A nanobody against an Allisonella histaminiformans transcriptional regulator

The target was an XRE-family HTH domain of this DNA-binding regulator: MNAKELIGEMVNERMAKGWTQYRLAKKSGISREAIAKIERGNRTPNLTTFIVLMGAMGIEIELKKESEKK

The starting nanobody, numbered sequentially along its chain, was: QVQLQESGGGLVQAGGSLRLSCAASGRTFSFLTVGWFRQAPGKEREFVATVSPLDGSTVYADFVKGRFTLSRDNAKNMVYLQMNSLKPEDTAVYYCGAIFSLRAQIEADEYDYWGQGTQVTVSS

The predicted pose of the binder on its target:
């Protein structure tokens, strides 16, 4: 999964919740303008911004190790 | 999962001090705005103070300005409320709340995670 696909998942989640960009901005403390640019693909969010946007929508991000064995 | 646990409440005489602590679990603390709210019997939950994760900026309710000091320790996942010059009207259950937000939030209904509360009782 690449960055564009991750942003697409984020947009899908916002829309599934019925939230406007304004509602996500109010909740996350990230400006509506920044959210709009990110969603259009005109701006790549840093990791903090992405984690806070997803967390504001109730989504926690976890790392998975595919081949870890003991 | 964000879990919050308050401590430090108790009984104190007017003019006294208490230090409340909010311990947060999990690895996401540095992305959370954390706030203190209080609730007296028969009243709505009232904003006390909040601290944002980015610059550590704080906002205080007018009634507590100058008496309470809020601080956060991201390394220990702790937020502290130092309460000085306590008055009987400060008697309440104090709640720690958290939300994924880079902005200080003063509305209780914006907070998603809550502790169980700690009782503060100030006698005259």
């Amino acid at each position: 999964m690449n960055a564009k696909e991750l942003i697409g998942e984020m947009v899908n989640e916002r829309m599934a919740k019925g939230w406007t960009q304004y509602r996500l901005a109010k909740k996350s403390g990230i400006s509506r303008e920044a959210i709009a640019k990110i969603e259009r693909g005109n701006r790549t969010p840093n990791l903090t911004t992405f984690i806070v946007l997803m967390g504001a929508m109730g989504i926690e991000i976890e790392l998975k190790k595919e081949s870890e064995k003991k | 999962q964000v879990q919050l646990q308050e401590s430090g409440g108790g009984l104190v005489q007017a003019g006294g001090s208490l230090r409340l602590s909010c311990a947060a679990s999990g690895r996401t603390f540095s992305f959370l705005t954390v706030g203190w709210f209080r609730q007296a019997p028969g009243k709505e939950r009232e904003f006390v103070a909040t601290v944002s994760p980015l610059d550590g900026s704080t906002v205080y309710a007018d009634f507590v300005k100058g008496r309470f000091t809020l601080s956060r320790d991201n390394a220990k996942n702790m937020v502290y409320l130092q309460m000085n010059s306590l008055k009987p009207e400060d008697t309440a259950v104090y709640y720690c709340g958290a939300i994924f937000s880079l902005r200080a939030q003063i509305e209780a209904d914006e907070y998603d995670y809550w502790g169980q509360g700690t009782q503060v009782t100030v006698s005259s």

None of these binders was made or tested, and all structures and binding effects are computed predictions.

Variant 1. The replacements were F31→Y in CDR1 and F100→L and L102→R in CDR3. Binder F31 had rested against target T48, I51 and V52, and F100 against target G55. L102 had touched target I30 and V52 and shared a backbone hydrogen bond with S28. Predicted binding was far weaker, and the variant could not be placed reliably. Arginine probably suited this nonpolar patch poorly, though its effect was not isolated.

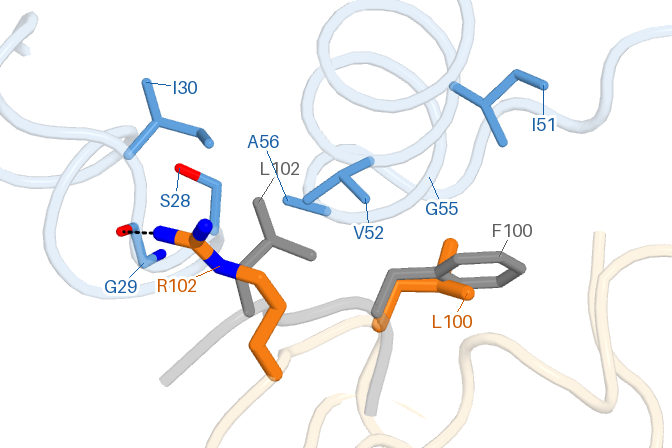
F100→L and L102→R near target I30, V52 and G55, with old side chains gray, new ones orange and target residues blue. The close-ups each come from a single predicted structure, whose polar contacts are dashed; some don't hold up in repeat predictions, and the text doesn't count them.

Variant 2. F31→Y was combined with F100→P and E110→T. Beyond the phenylalanines' helix contacts, binder E110 had provided salt bridges to target R23 and K26 and a backbone hydrogen bond to K27. Predicted affinity was much lower, with no dependable binding geometry. Lost charge pairing or a loop constrained by proline could have been responsible.

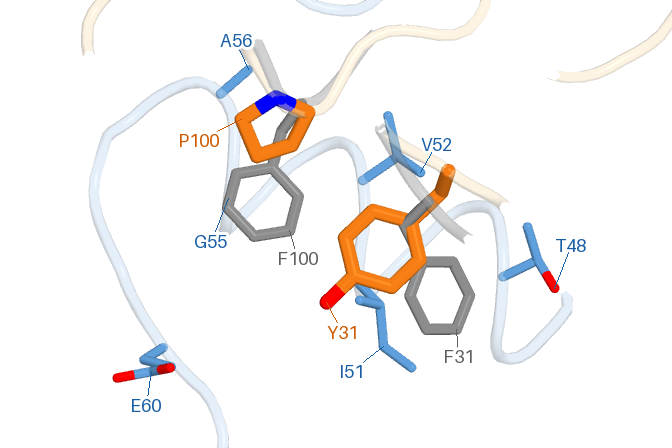
F100→P and F31→Y beside target T48, I51, V52 and G55.

Variant 3. F31→I, S101→K and L102→T changed both residues touching target V52, plus a serine hydrogen-bonded to the backbone of target K27 and S28. Predicted binding was far weaker and the binder's position uncertain. Lysine may have been too long and too positive beside the target's own lysines.

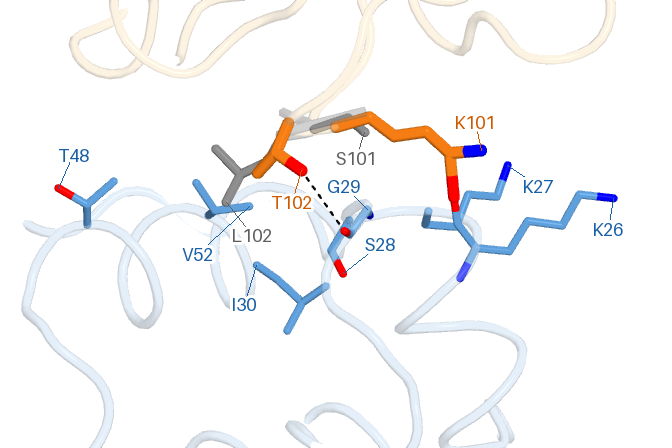
L102→T and S101→K near target K27, S28, I30 and V52.

Variant 4. The replacements were F100→Y, Q105→I and A108→E. Binder F100 had covered target G55, Q105 had hydrogen-bonded to the backbone of target K26, and A108 had no persistent contact. Predicted affinity was higher, and this became the parent sequence. Y100 still covered G55, I105 only grazed target K26 and K27, and E108 stayed clear. Binder R103 now bonded to the K26 backbone, perhaps compensating for the glutamine, but no single replacement could be credited.

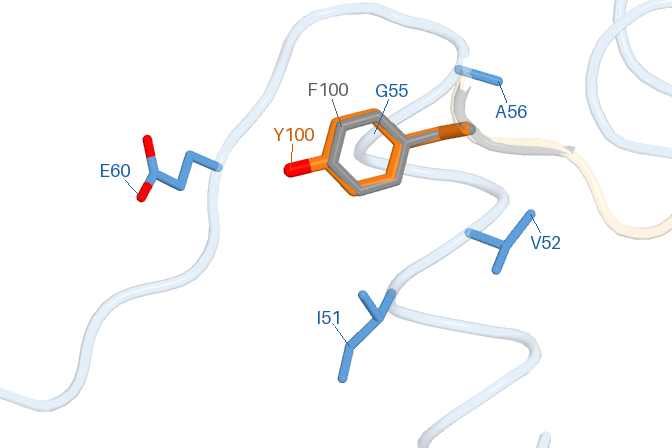
F100→Y beside target G55, A56 and E60.

Variant 5. Y100→F, E107→T and D112→T altered the ring over target G55, a residue without steady contact, and an aspartate paired with target K27. Predicted binding was much weaker. Binder F100 touched target G55 and E60, and binder V2 and Y113 gained hydrogen bonds to E60. However, neither threonine engaged the target, and binder E110 lost target R23. The missing salt bridges probably outweighed the gains.

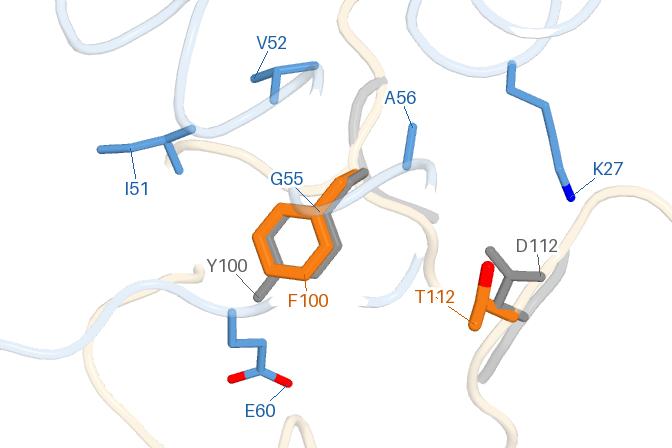
Y100→F and D112→T with target K27, G55 and E60.

Variant 6. F31→L came with I99→E and R103→H. Binder F31 had lain on the target helix, I99 against target K27, and R103 against target K26 and G29. The result was far lower predicted affinity and no trustworthy placement. Glutamate might have paired with K27, but the combined loss of ring surface, nonpolar contact and arginine's reach may have mattered more.

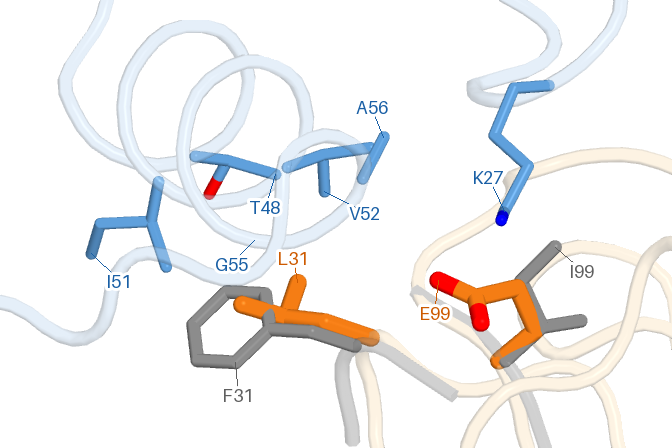
F31→L and I99→E near target K27, T48, I51 and V52.

Variant 7. R103→D, E110→G and D112→S replaced the binder residues bonded to the target's K26 backbone, R23 and K27, respectively. Predicted binding was far weaker. D103 touched only target G29, while G110 and S112 merely brushed K27, which binder I99 no longer contacted. Binder V2 and Y100 reached target E60, but this apparently could not offset the lost charge pairing.

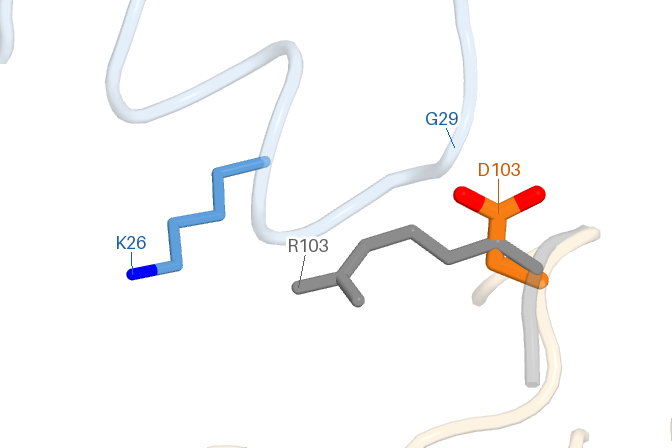
R103→D beside target K26 and G29.

Variant 8. Y100→H alone changed the ring lying on target G55. Predicted affinity was lower. Histidine kept that contact and hydrogen-bonded to the G55 backbone, while binder E110 gained a salt bridge to target K26. These contacts did not explain the decline, although a smaller, more polar ring might cover the surface less well.

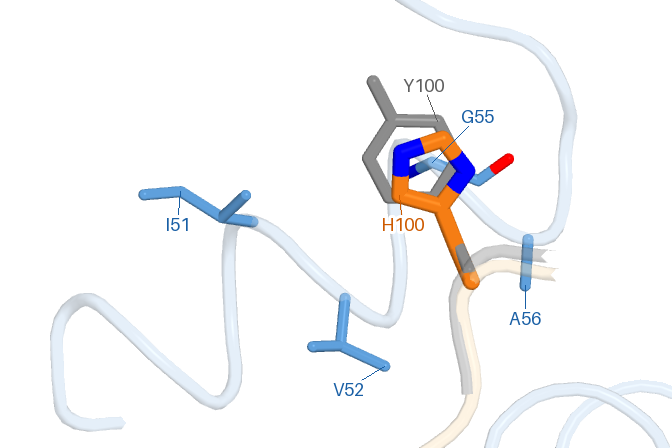
Y100→H near target V52, G55 and A56.

Variant 9. F31→Y, Y100→I and I105→V changed both rings on the target helix and a residue grazing target K26 and K27. Predicted binding was much weaker. Binder Y31 retained the phenylalanine's partners, I100 touched target V52 and G55, and V105 had no lasting contact. Glycine leaves the helix backbone exposed, and branched isoleucine may have fitted there less well than a flat ring.

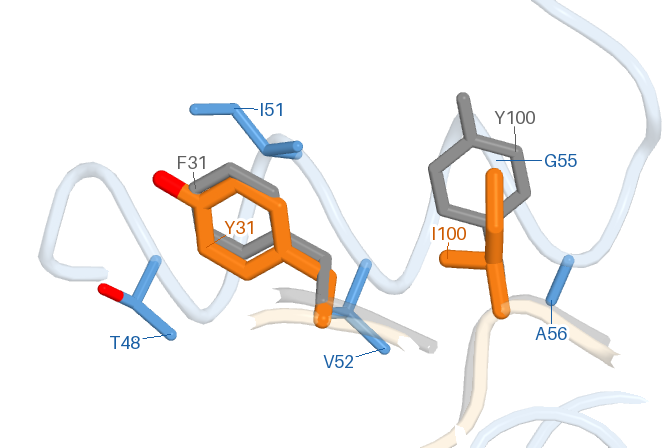
Y100→I and F31→Y with target T48, I51, V52 and G55.

Variant 10. The sole replacement was Y100→D, again at the ring over target G55. Predicted affinity was far lower, and no reliable complex emerged. Aspartate offered little nonpolar surface and may have been repelled by nearby target E60.

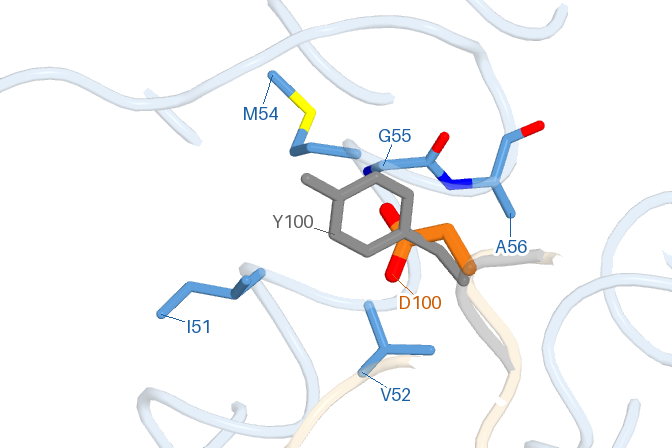
Y100→D near target V52 and G55, with the variant laid onto the parent sequence's pose.

Variant 11. L102→S replaced the leucine touching target I30 and V52 and backbone-bonded to S28. Predicted binding was far weaker, with the binding mode unresolved. Serine could in principle form the same backbone bond, so the loss pointed to leucine's hydrophobic side chain.

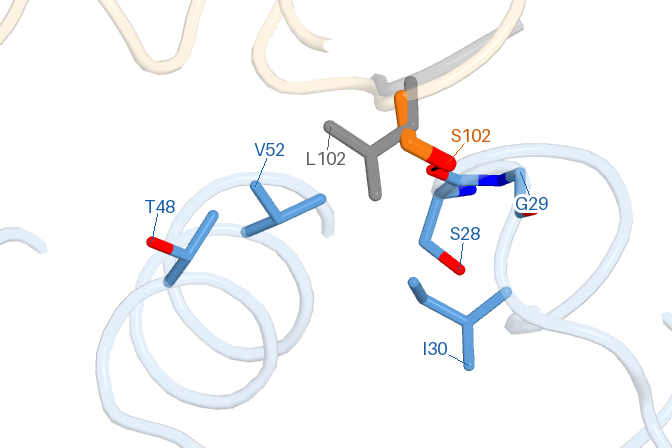
L102→S beside target S28, I30 and V52.

Variant 12. S101→A, L102→Y and I105→V changed the binder pair bonded to the target's K27–S28 backbone, along with the marginal contact at target K26 and K27. Predicted affinity was much lower, and placement was unreliable. Alanine lacked serine's hydroxyl, and tyrosine may have been too bulky for the leucine site.

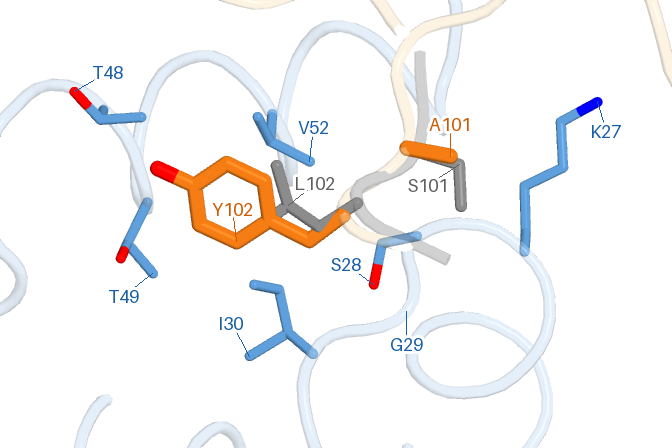
L102→Y and S101→A near target K27, S28, I30 and V52.

Variant 13. I99→A, Y100→R and L102→F replaced side chains resting on target K27, G55 and the I30/V52 patch, respectively. Predicted binding was far weaker, without a well-defined complex. Phenylalanine preserved hydrophobicity but not shape, which may have mattered, although either accompanying replacement could also explain the result.

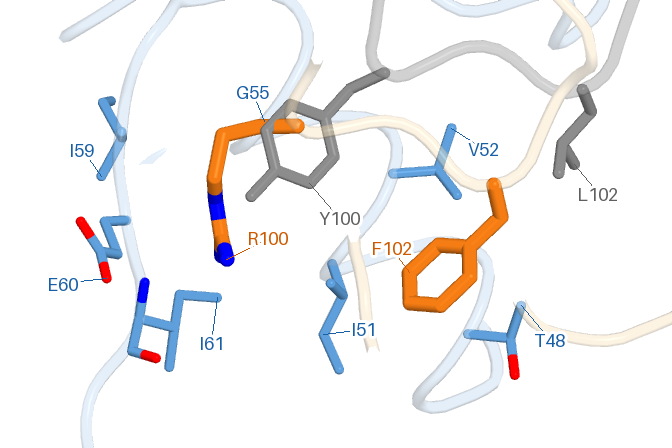
Y100→R and L102→F with target V52, G55 and E60.

Variant 14. F31→Y and L102→M altered the two residues sharing target V52, while I105→Q restored the starting residue near target K26. Predicted affinity was far lower, and the binder had no dependable orientation. Flexible methionine may have fitted less snugly than leucine, or tyrosine's hydroxyl may have been unwelcome on the helix.

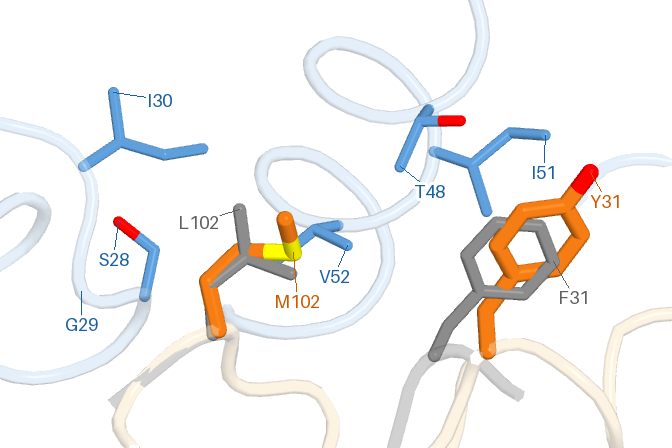
L102→M and F31→Y near target I30, T48, I51 and V52.

Variant 15. I99→V shortened the side chain lying against target K27 by one carbon. Predicted binding was stronger, and this became the parent sequence. Valine kept the K27 contact, and binder Y100 now also touched target E60. The smaller side chain perhaps let CDR3 settle more favorably.

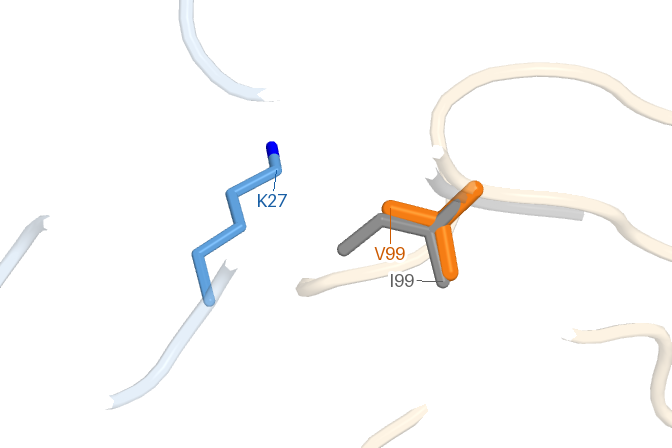
I99→V beside target K27.

Variant 16. Binder S52→A in CDR2 was combined with A104→P and I106→T in CDR3, all at positions without steady target contact. Predicted affinity was higher, and all three were carried forward. The new residues also stayed clear of the target, so their contacts did not explain the gain. Proline may have stiffened CDR3 in a useful shape.

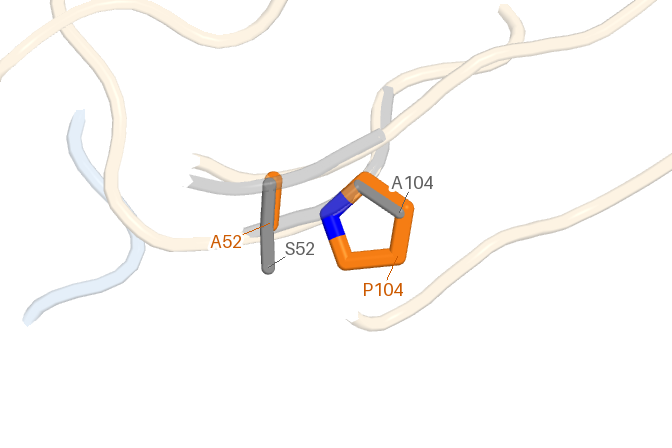
S52→A and A104→P, with no target residue close enough to be drawn.

Variant 16 was the best design overall, with far stronger predicted binding than the start and a confidently modelled interface. It carried S52→A, I99→V, F100→Y, A104→P, Q105→I, I106→T and A108→E: QVQLQESGGGLVQAGGSLRLSCAASGRTFSFLTVGWFRQAPGKEREFVATVAPLDGSTVYADFVKGRFTLSRDNAKNMVYLQMNSLKPEDTAVYYCGAVYSLRPITEEDEYDYWGQGTQVTVSS

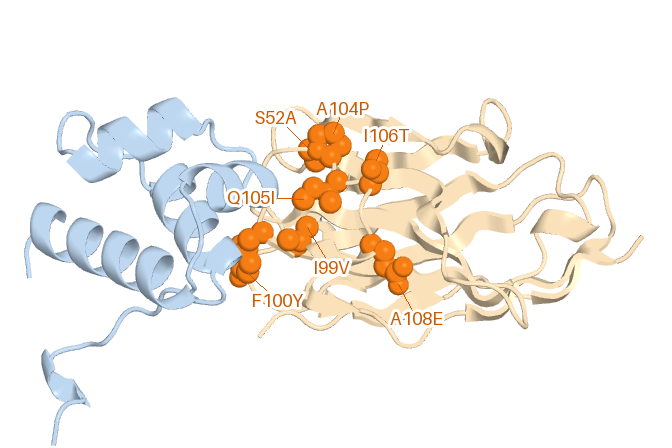
The final complex, with the target pale blue, the binder pale orange and side chains differing from the start as orange spheres.

The predictions favored hydrophobic binder residues on the target's nonpolar face: F31 against T48, I51 and V52, and L102 against I30 and V52. At binder position 100 they favored a large flat ring over target G55, with the final tyrosine also hydrogen-bonding to target E60. Along target K26–G29, they favored binder V99 against K27 and backbone-directed hydrogen bonds from binder S101, L102 and R103. Acidic binder residues E110 and D112 complemented target R23 and K27.

The predictions argued most directly against serine at binder position 102 and aspartate or histidine at 100. Replacing F31, S101 or R103, or removing the acids at 110 and 112, also accompanied much weaker predicted binding, though only in combination with other replacements.